# Design review: a minibinder against UPF0250 protein CBB94_16490

The target is UPF0250 protein CBB94_16490 from Gammaproteobacteria.

Target sequence: MRVNDGPKITFPCDYPIKVIGDGVVGLSDLVLNIASEYDDTLTADKLSERQSREGNYRSITIRFRATGEDQLALLFSALKKQDVIRMVL

Starting binder sequence: DRAFVEAIKKFLREAYGPDHAEEMLRDLKRVVDLLRSGQGKNLFFEGGRPPTLKAMERVYEDLLREVNQ

Structure prediction before any mutation:
């Protein structure tokens, strides 16, 4: 659950993670496989993908079920290890 | 860090593009709000240091001004 009028997010909540990486085929599948290790409710329909105008990047938005800071830290660490992932918001 | 701010802005302009500028600003506002609440320490750019609140506020303010022009 998200607390819209407070300064802090409380868990559990839907957390919109934006992952931006190289504009390569399979980026969405890679992100789904990684994120599924940390969210057992995650399905492909919770990811959306968009390609940048020039095709150099792809942007993946994940409707991630965040359950705590430690869970998010593990996910972000796993994403950071992937050379094709350039930024996570 | 000015170089960091400029690198992020350049990256975001290309990644979102003009057609998705409002989404970009919405995403940036969310990040700034998380950082203000003491969360968001795991966000990253190019495998580098986590962004500071001050850096991300500057990114948001600069791009907001740019889009409103």

All structures and binding effects described here are computed, and none has been measured.

## 1. F11→Y/D19→E

Binder F11, in helix 1, rests against target I20, Y57, R86 and M87, while loop residue D19 has no steady partner. Judged against the reference, here the starting design, the pair confers greatly diminished predicted binding.

Y11 keeps only Y57 and M87, and E19 stays unengaged. The added hydroxyl may fit poorly in this largely nonpolar patch. Edits that fail to improve on the reference are not carried forward.

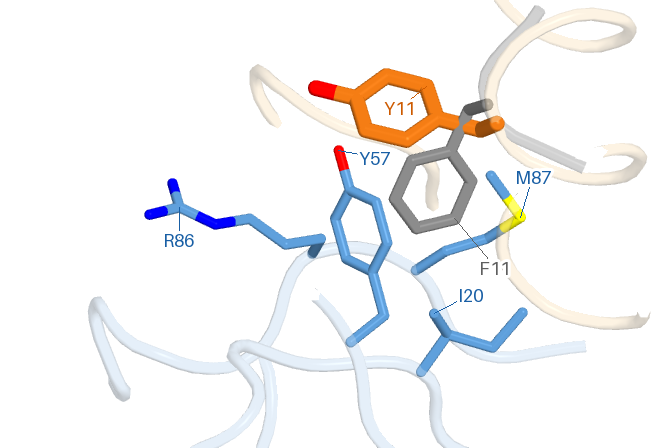
F11→Y beside target I20, Y57, R86 and M87, with the old side chain gray, the new one orange and target residues blue. Each close-up shows one of several predicted models, with close polar atoms joined by dashes; only those that persist from model to model count as bonds in the text.

## 2. E14→K

Binder E14, in helix 1, hydrogen-bonds to target N56 and touches Y57, but lies near the like-charged E54. Incorporating E14→K is predicted to reduce affinity.

K14 retains only Y57, while binder Y16 reaches target I20. The lost hydrogen bond seems to matter more than relief from charge repulsion.

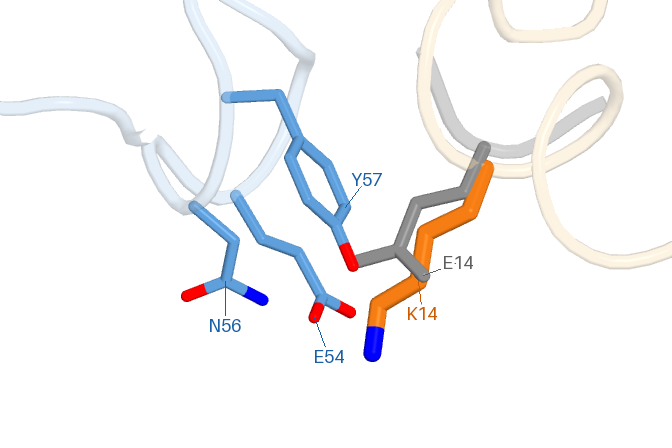
E14→K with target E54, N56 and Y57.

## 3. E14→D/Q39→Y

Binder E14 engages target N56 and Y57, and loop residue Q39 lies against target I9, hydrogen-bonding to its backbone. In the prediction, this mutant probably performs worse than the reference.

The shorter D14 only grazes target S52 and Y57. Y39 meets target I9 and E69 without the backbone bond, and binder L34 and L43 lose target I9 and L89, respectively. Either edit could be responsible.

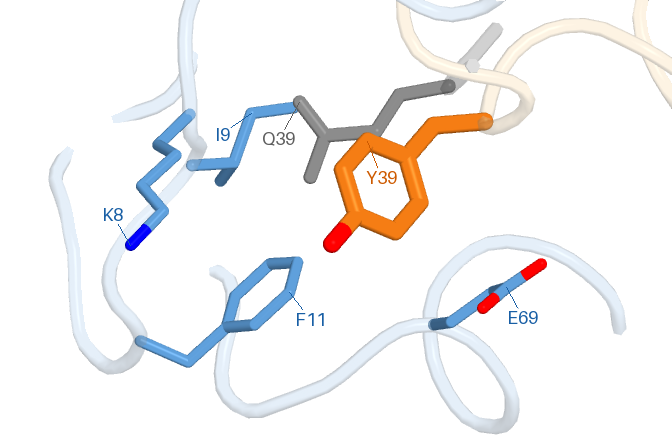
Q39→Y with the target's K8, I9, F11 and E69.

## 4. E14→V/F45→D

Binder E14 bonds to target N56, and loop residue F45 covers target M87. These edits push predicted binding sharply downward.

The mutant cannot be placed reliably on the target, so its contacts are unknown. Valine has no side-chain hydrogen bond to offer and aspartate would put a charge beside methionine, either of which may be costly.

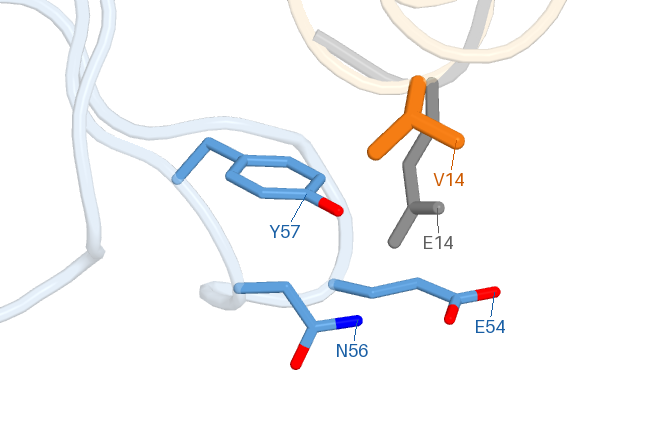
E14→V laid onto the reference pose, with target E54, N56 and Y57.

## 5. F11→Y

Binder F11, which contacts target I20, Y57, R86 and M87, now changes alone. Relative to the reference, F11→Y confers diminished predicted binding.

Y11 again gives up I20 and R86, and binder L12 loses M87. Tyrosine is therefore unfavorable by itself, plausibly because accommodating its polar tip disturbs the packing of helix 1. The steeper drop in mutant 1 suggests that D19→E adds a cost there.

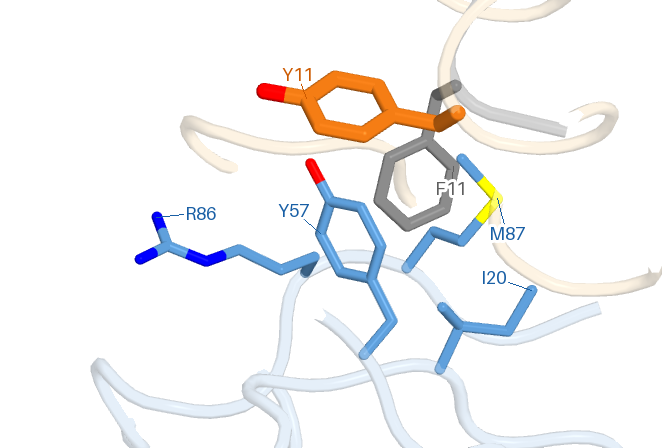
F11→Y with target I20, Y57, R86 and M87.

## 6. F44→V

Binder loop residue F44 nestles among target L79, K80, I85 and V88, and its backbone hydrogen-bonds to that of V88. Incorporating F44→V is expected to lower affinity.

V44 preserves the backbone pairing but misses L79 and I85, and binder G48 loses its hydrogen bond to K80. Valine appears too small for this hydrophobic site.

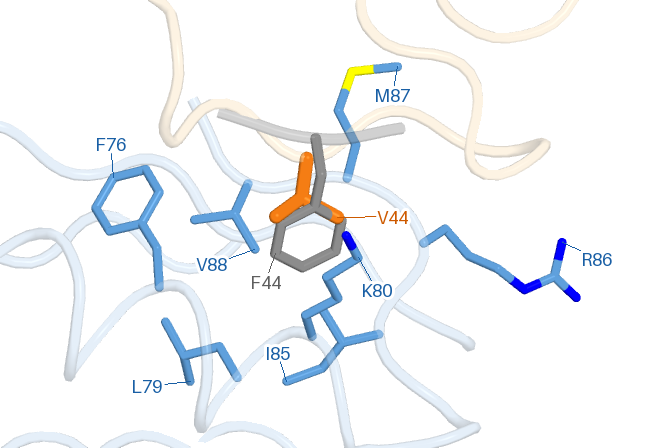
F44→V with target F76, L79, K80, I85 and V88.

## 7. F44→I

Isoleucine replaces the same binder ring, which sits against target L79, K80, I85 and V88. Against the target, the F44→I mutant is predicted to perform worse than the reference.

I44 keeps the backbone bond and picks up target F76, yet it too misses L79 and I85. Hydrophobicity alone seems insufficient, as neither branched side chain has the reach of the flat ring.

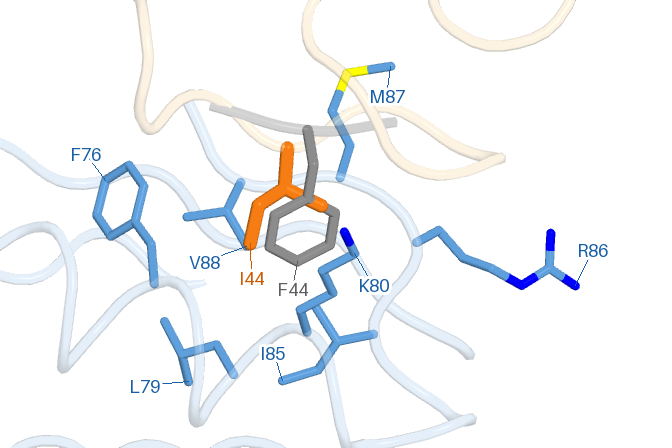
F44→I with target F76, L79, K80, I85 and V88.

## 8. H20→E/D27→W

Binder loop residue H20 leans on target R50, and D27 in helix 2 forms a salt bridge with target K18. Basically, the pair pushes modelled binding downward.

E20 gains a salt bridge to R50, and W27 spreads over target P16, I17, K18 and L89. However, the bridge from position 27 disappears, and binder L12 and A15 lose target M87 and I20, respectively. These losses may outweigh the added surface.

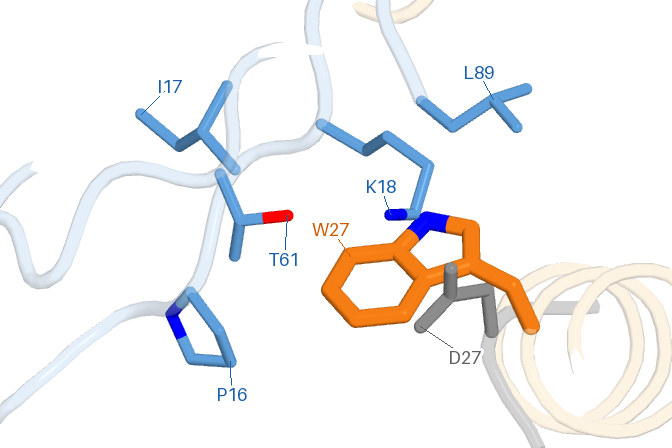
D27→W with target P16, I17, K18, T61 and L89.

## 9. L12→A/A15→E

In binder helix 1, L12 touches target M87 and A15 touches target I20. Judged against the reference, these edits confer much weaker predicted binding.

A12 has no lasting contact. E15 bonds to target R50 and S59, but binder E14 loses target N56 and Y57, and binder F11 loses target R86. The new polar bonds apparently cannot make up for a less snugly seated helix.

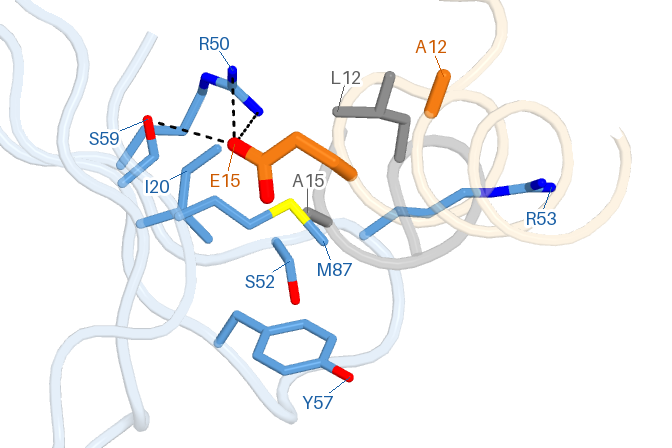
L12→A/A15→E with target I20, R50, Y57, S59 and M87.

## 10. L43→M

Binder loop residue L43 contacts target F76 and L89. Incorporating L43→M is predicted to boost affinity, and this mutant becomes the reference.

M43 keeps L89 but leaves F76, while binder Y16 gains target I20. Binder F44 loses target L79, and G48 its bond to target K80. Flexible, unbranched methionine may let the binder settle more comfortably, but the contacts do not clearly explain the gain.

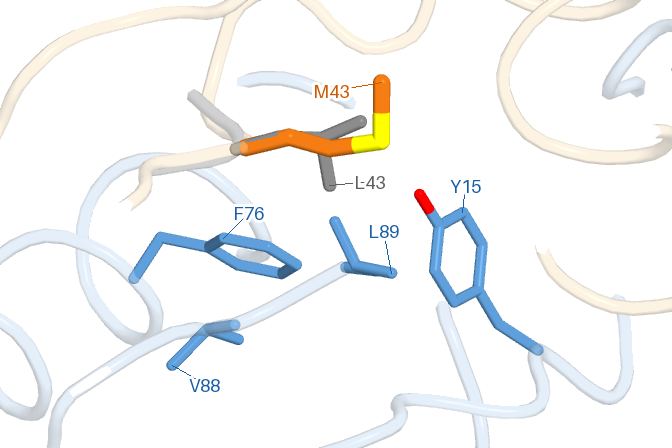
L43→M with target Y15, F76, V88 and L89.

## 11. V31→I

Binder V31, in helix 2, sits against target L89. The V31→I mutant is computed to perform worse than the reference, which now carries M43.

I31 still touches L89 and finds no new partner, while binder Y16 loses target I20. The extra carbon may nudge a closely fitted helix out of position.

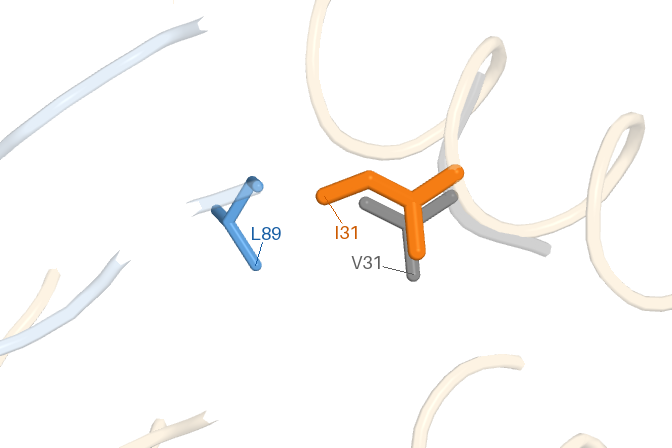
V31→I with target L89.

## 12. E14→D/E23→W

Binder E14 contacts target N56 and Y57, while E23 in helix 2 forms salt bridges with target K18 and R50. Together, the edits drive predicted binding far downward.

D14 keeps Y57 without the N56 hydrogen bond, and W23 merely lies against R50. Removing an acid from between two basic residues is probably expensive, although its effect is not isolated.

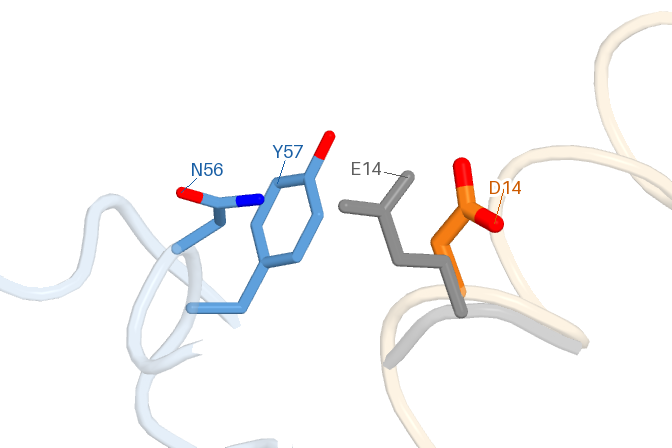
E14→D with target N56 and Y57.

## 13. Y16→H/E46→I

Binder Y16, in helix 1, touches target I20. Loop residue E46 holds target R86 through packing, a salt bridge and a hydrogen bond between backbones. Compared with the reference, the pair confers greatly diminished modelled binding.

H16 only brushes target K18, I20 and R50. I46 leaves R86 for target M87 and L89, and binder N42 loses target A73 and F76. The loop seems to shift without its polar anchor, though either edit may contribute.

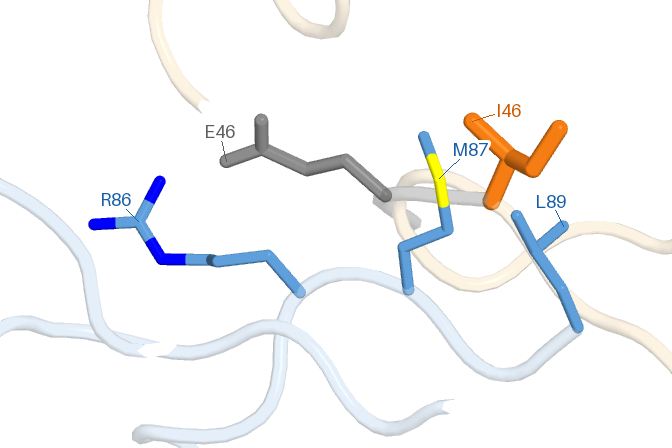
E46→I with target R86, M87 and L89.

## 14. E23→Y/D33→Y

In binder helix 2, E23 bridges target K18 and R50, whereas D33 has no stable contact. Incorporating both tyrosines is predicted to reduce affinity severely.

Y23 scarcely reaches R50, and binder R26 now lies near the like-charged K18. Y33 meets target N4, G6 and P7, hydrogen-bonding to the backbone there. These additions near the chain end seem a poor exchange for the salt bridges.

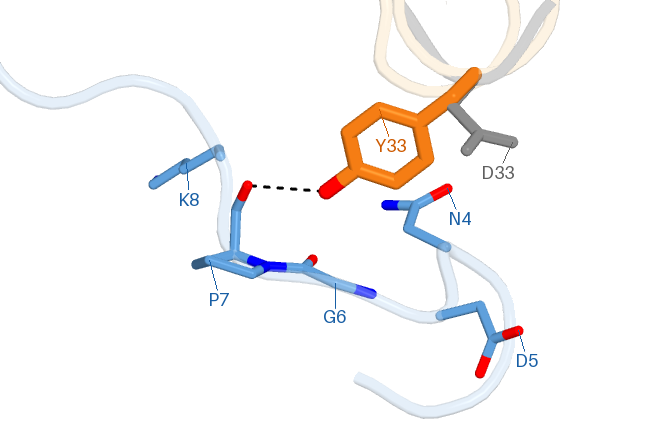
D33→Y with target N4, D5, G6, P7 and K8.

## 15. Q39→E/K41→L

Binder Q39 touches target I9 and bonds to its backbone, while K41, in the same loop, has no regular partner. Against the target, this mutant is predicted to outperform the reference, which it replaces with M43 retained.

E39 stays on I9, loses the hydrogen bond and approaches the like-charged target E69. L41 remains unengaged. Nearby, binder M43 gains target M87, F44 regains target L79 and G48 bonds to target K80 again, although F45 loses target L89. The edited residues' own contacts do not explain the gain, which may come from a better-seated loop.

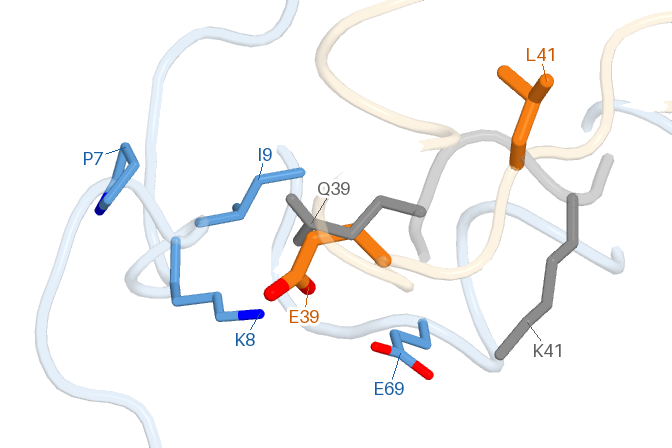
Q39→E/K41→L with target P7, K8, I9 and E69.

## 16. P18→E

Binder P18, in the loop after helix 1, rests on target R53. Basically, P18→E moves expected binding downward.

Despite its complementary charge, E18 forms no steady contact with R53 or any other target residue. Binder N42 and F44 also lose target A73 and M87, respectively. Proline's rigidity may help hold this turn against the target.

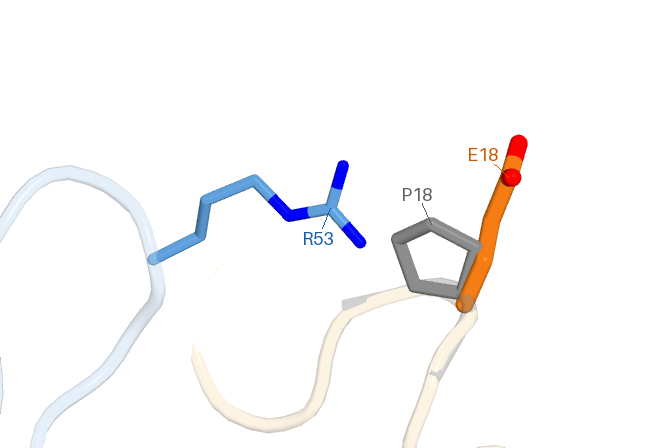
P18→E with target R53.

## 17. D27→W/M43→F

Binder D27 pairs with target K18, and M43 lies on target M87 and L89. Judged against the reference, the two aromatic edits confer weaker predicted binding.

W27 covers target P16, I17, K18, T61 and L89, while F43 keeps methionine's partners. As in mutant 8, broader packing may not repay the lost salt bridge, but neither mutant tests tryptophan alone.

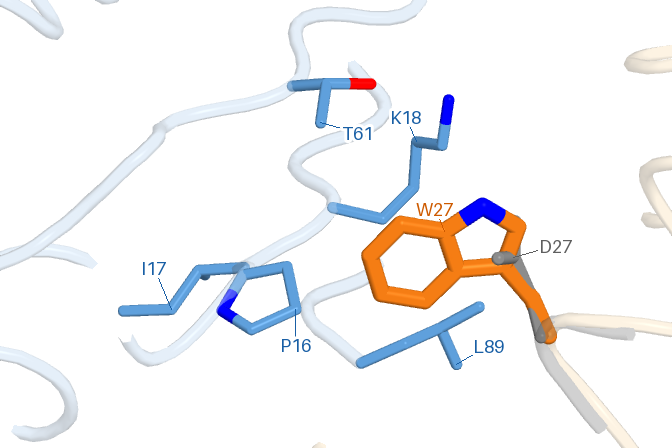
D27→W with target P16, I17, K18, T61 and L89.

## 18. E39→Q

Binder E39, on target I9 and near target E69, reverts to glutamine while L41 stays. Incorporating E39→Q is expected to reduce affinity.

Q39 recovers the bond to the I9 backbone, touches target K8 and removes the like-charge pairing, so the contacts do not account for the decline. The reversal does show that the predictions favor glutamate here when L41 is present.

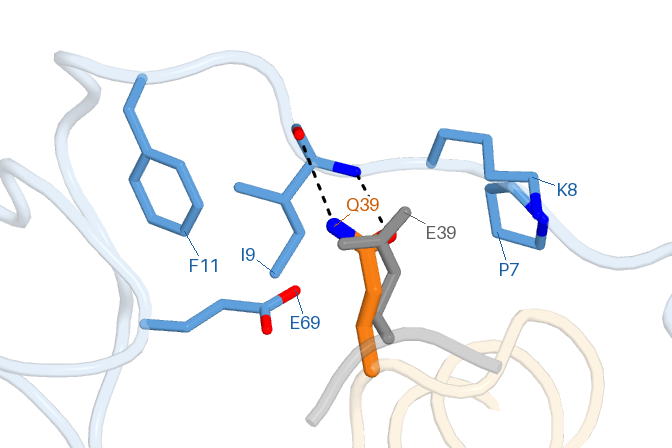
E39→Q with the target's P7, K8, I9, F11 and E69.

## 19. E46→K

Binder E46 pairs with target R86 through both backbone and charge. Against the target, the E46→K mutant is predicted to fare worse than the reference.

K46 keeps the backbone pairing and adds hydrogen bonds to the backbones of target K80, Q82 and I85. The salt bridge is gone, however, and binder Y16, M43 and G48 lose their links to target I20, M87 and K80, respectively. Taken with E46→I, this suggests that R86 prefers an acidic partner.

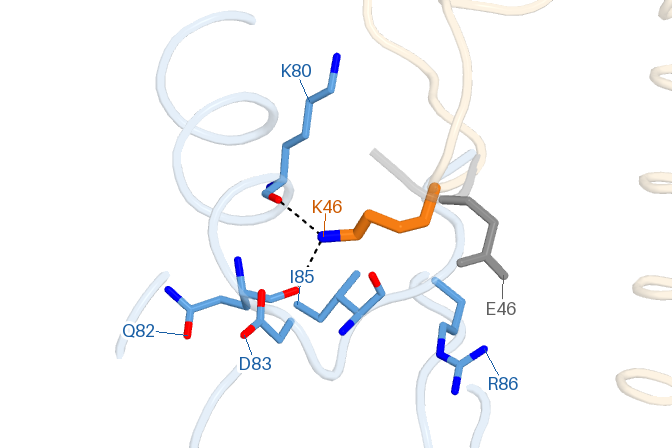
E46→K with target K80, Q82, D83, I85 and R86.

## The final design and what this target wants

The best design is mutant 15, which carries Q39→E/K41→L/L43→M. It is predicted to bind far better than the starting design, and its interface is modelled with confidence.

Final binder sequence: DRAFVEAIKKFLREAYGPDHAEEMLRDLKRVVDLLRSGEGLNMFFEGGRPPTLKAMERVYEDLLREVNQ

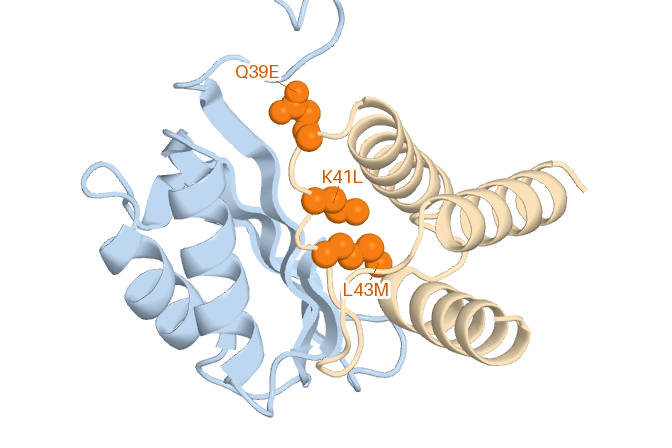
The final complex, with the target pale blue, the binder pale orange and the side chains changed by Q39→E/K41→L/L43→M as orange spheres.

The predictions favor a hydrophobic center built on two binder phenylalanines: F11 against target I20, Y57, R86 and M87, and F44 against target L79, K80, I85, M87 and V88. Around them, binder I8, L12, M43 and F45 cover target M87, A15 and Y16 meet target I20, and V31 and M43 meet target L89. The backbones of binder F44 and E46 pair with the target's last strand.

At the rim, they favor binder acids facing target bases: E23 with K18 and R50, D27 with K18, E46 with R86 and, in the final model, D19 with R53. Binder position 14 appears to need glutamate's reach to bond with target N56, and position 18 prefers proline to glutamate. The predicted gains all come from one binder loop, where M43 and E39 each have support from a single edit and the contribution of L41 remains unresolved.

The predictions argue against adding a hydroxyl at binder position 11, replacing the ring at 44 with valine or isoleucine, enlarging V31 to isoleucine, or reversing the charge at 14 or 46. On the weaker evidence of paired edits, they also disfavor aromatics at 23 or 27 and acids at 15 or 45. Extra contacts alone are a poor guide to predicted affinity, especially when they displace an existing salt bridge or established packing.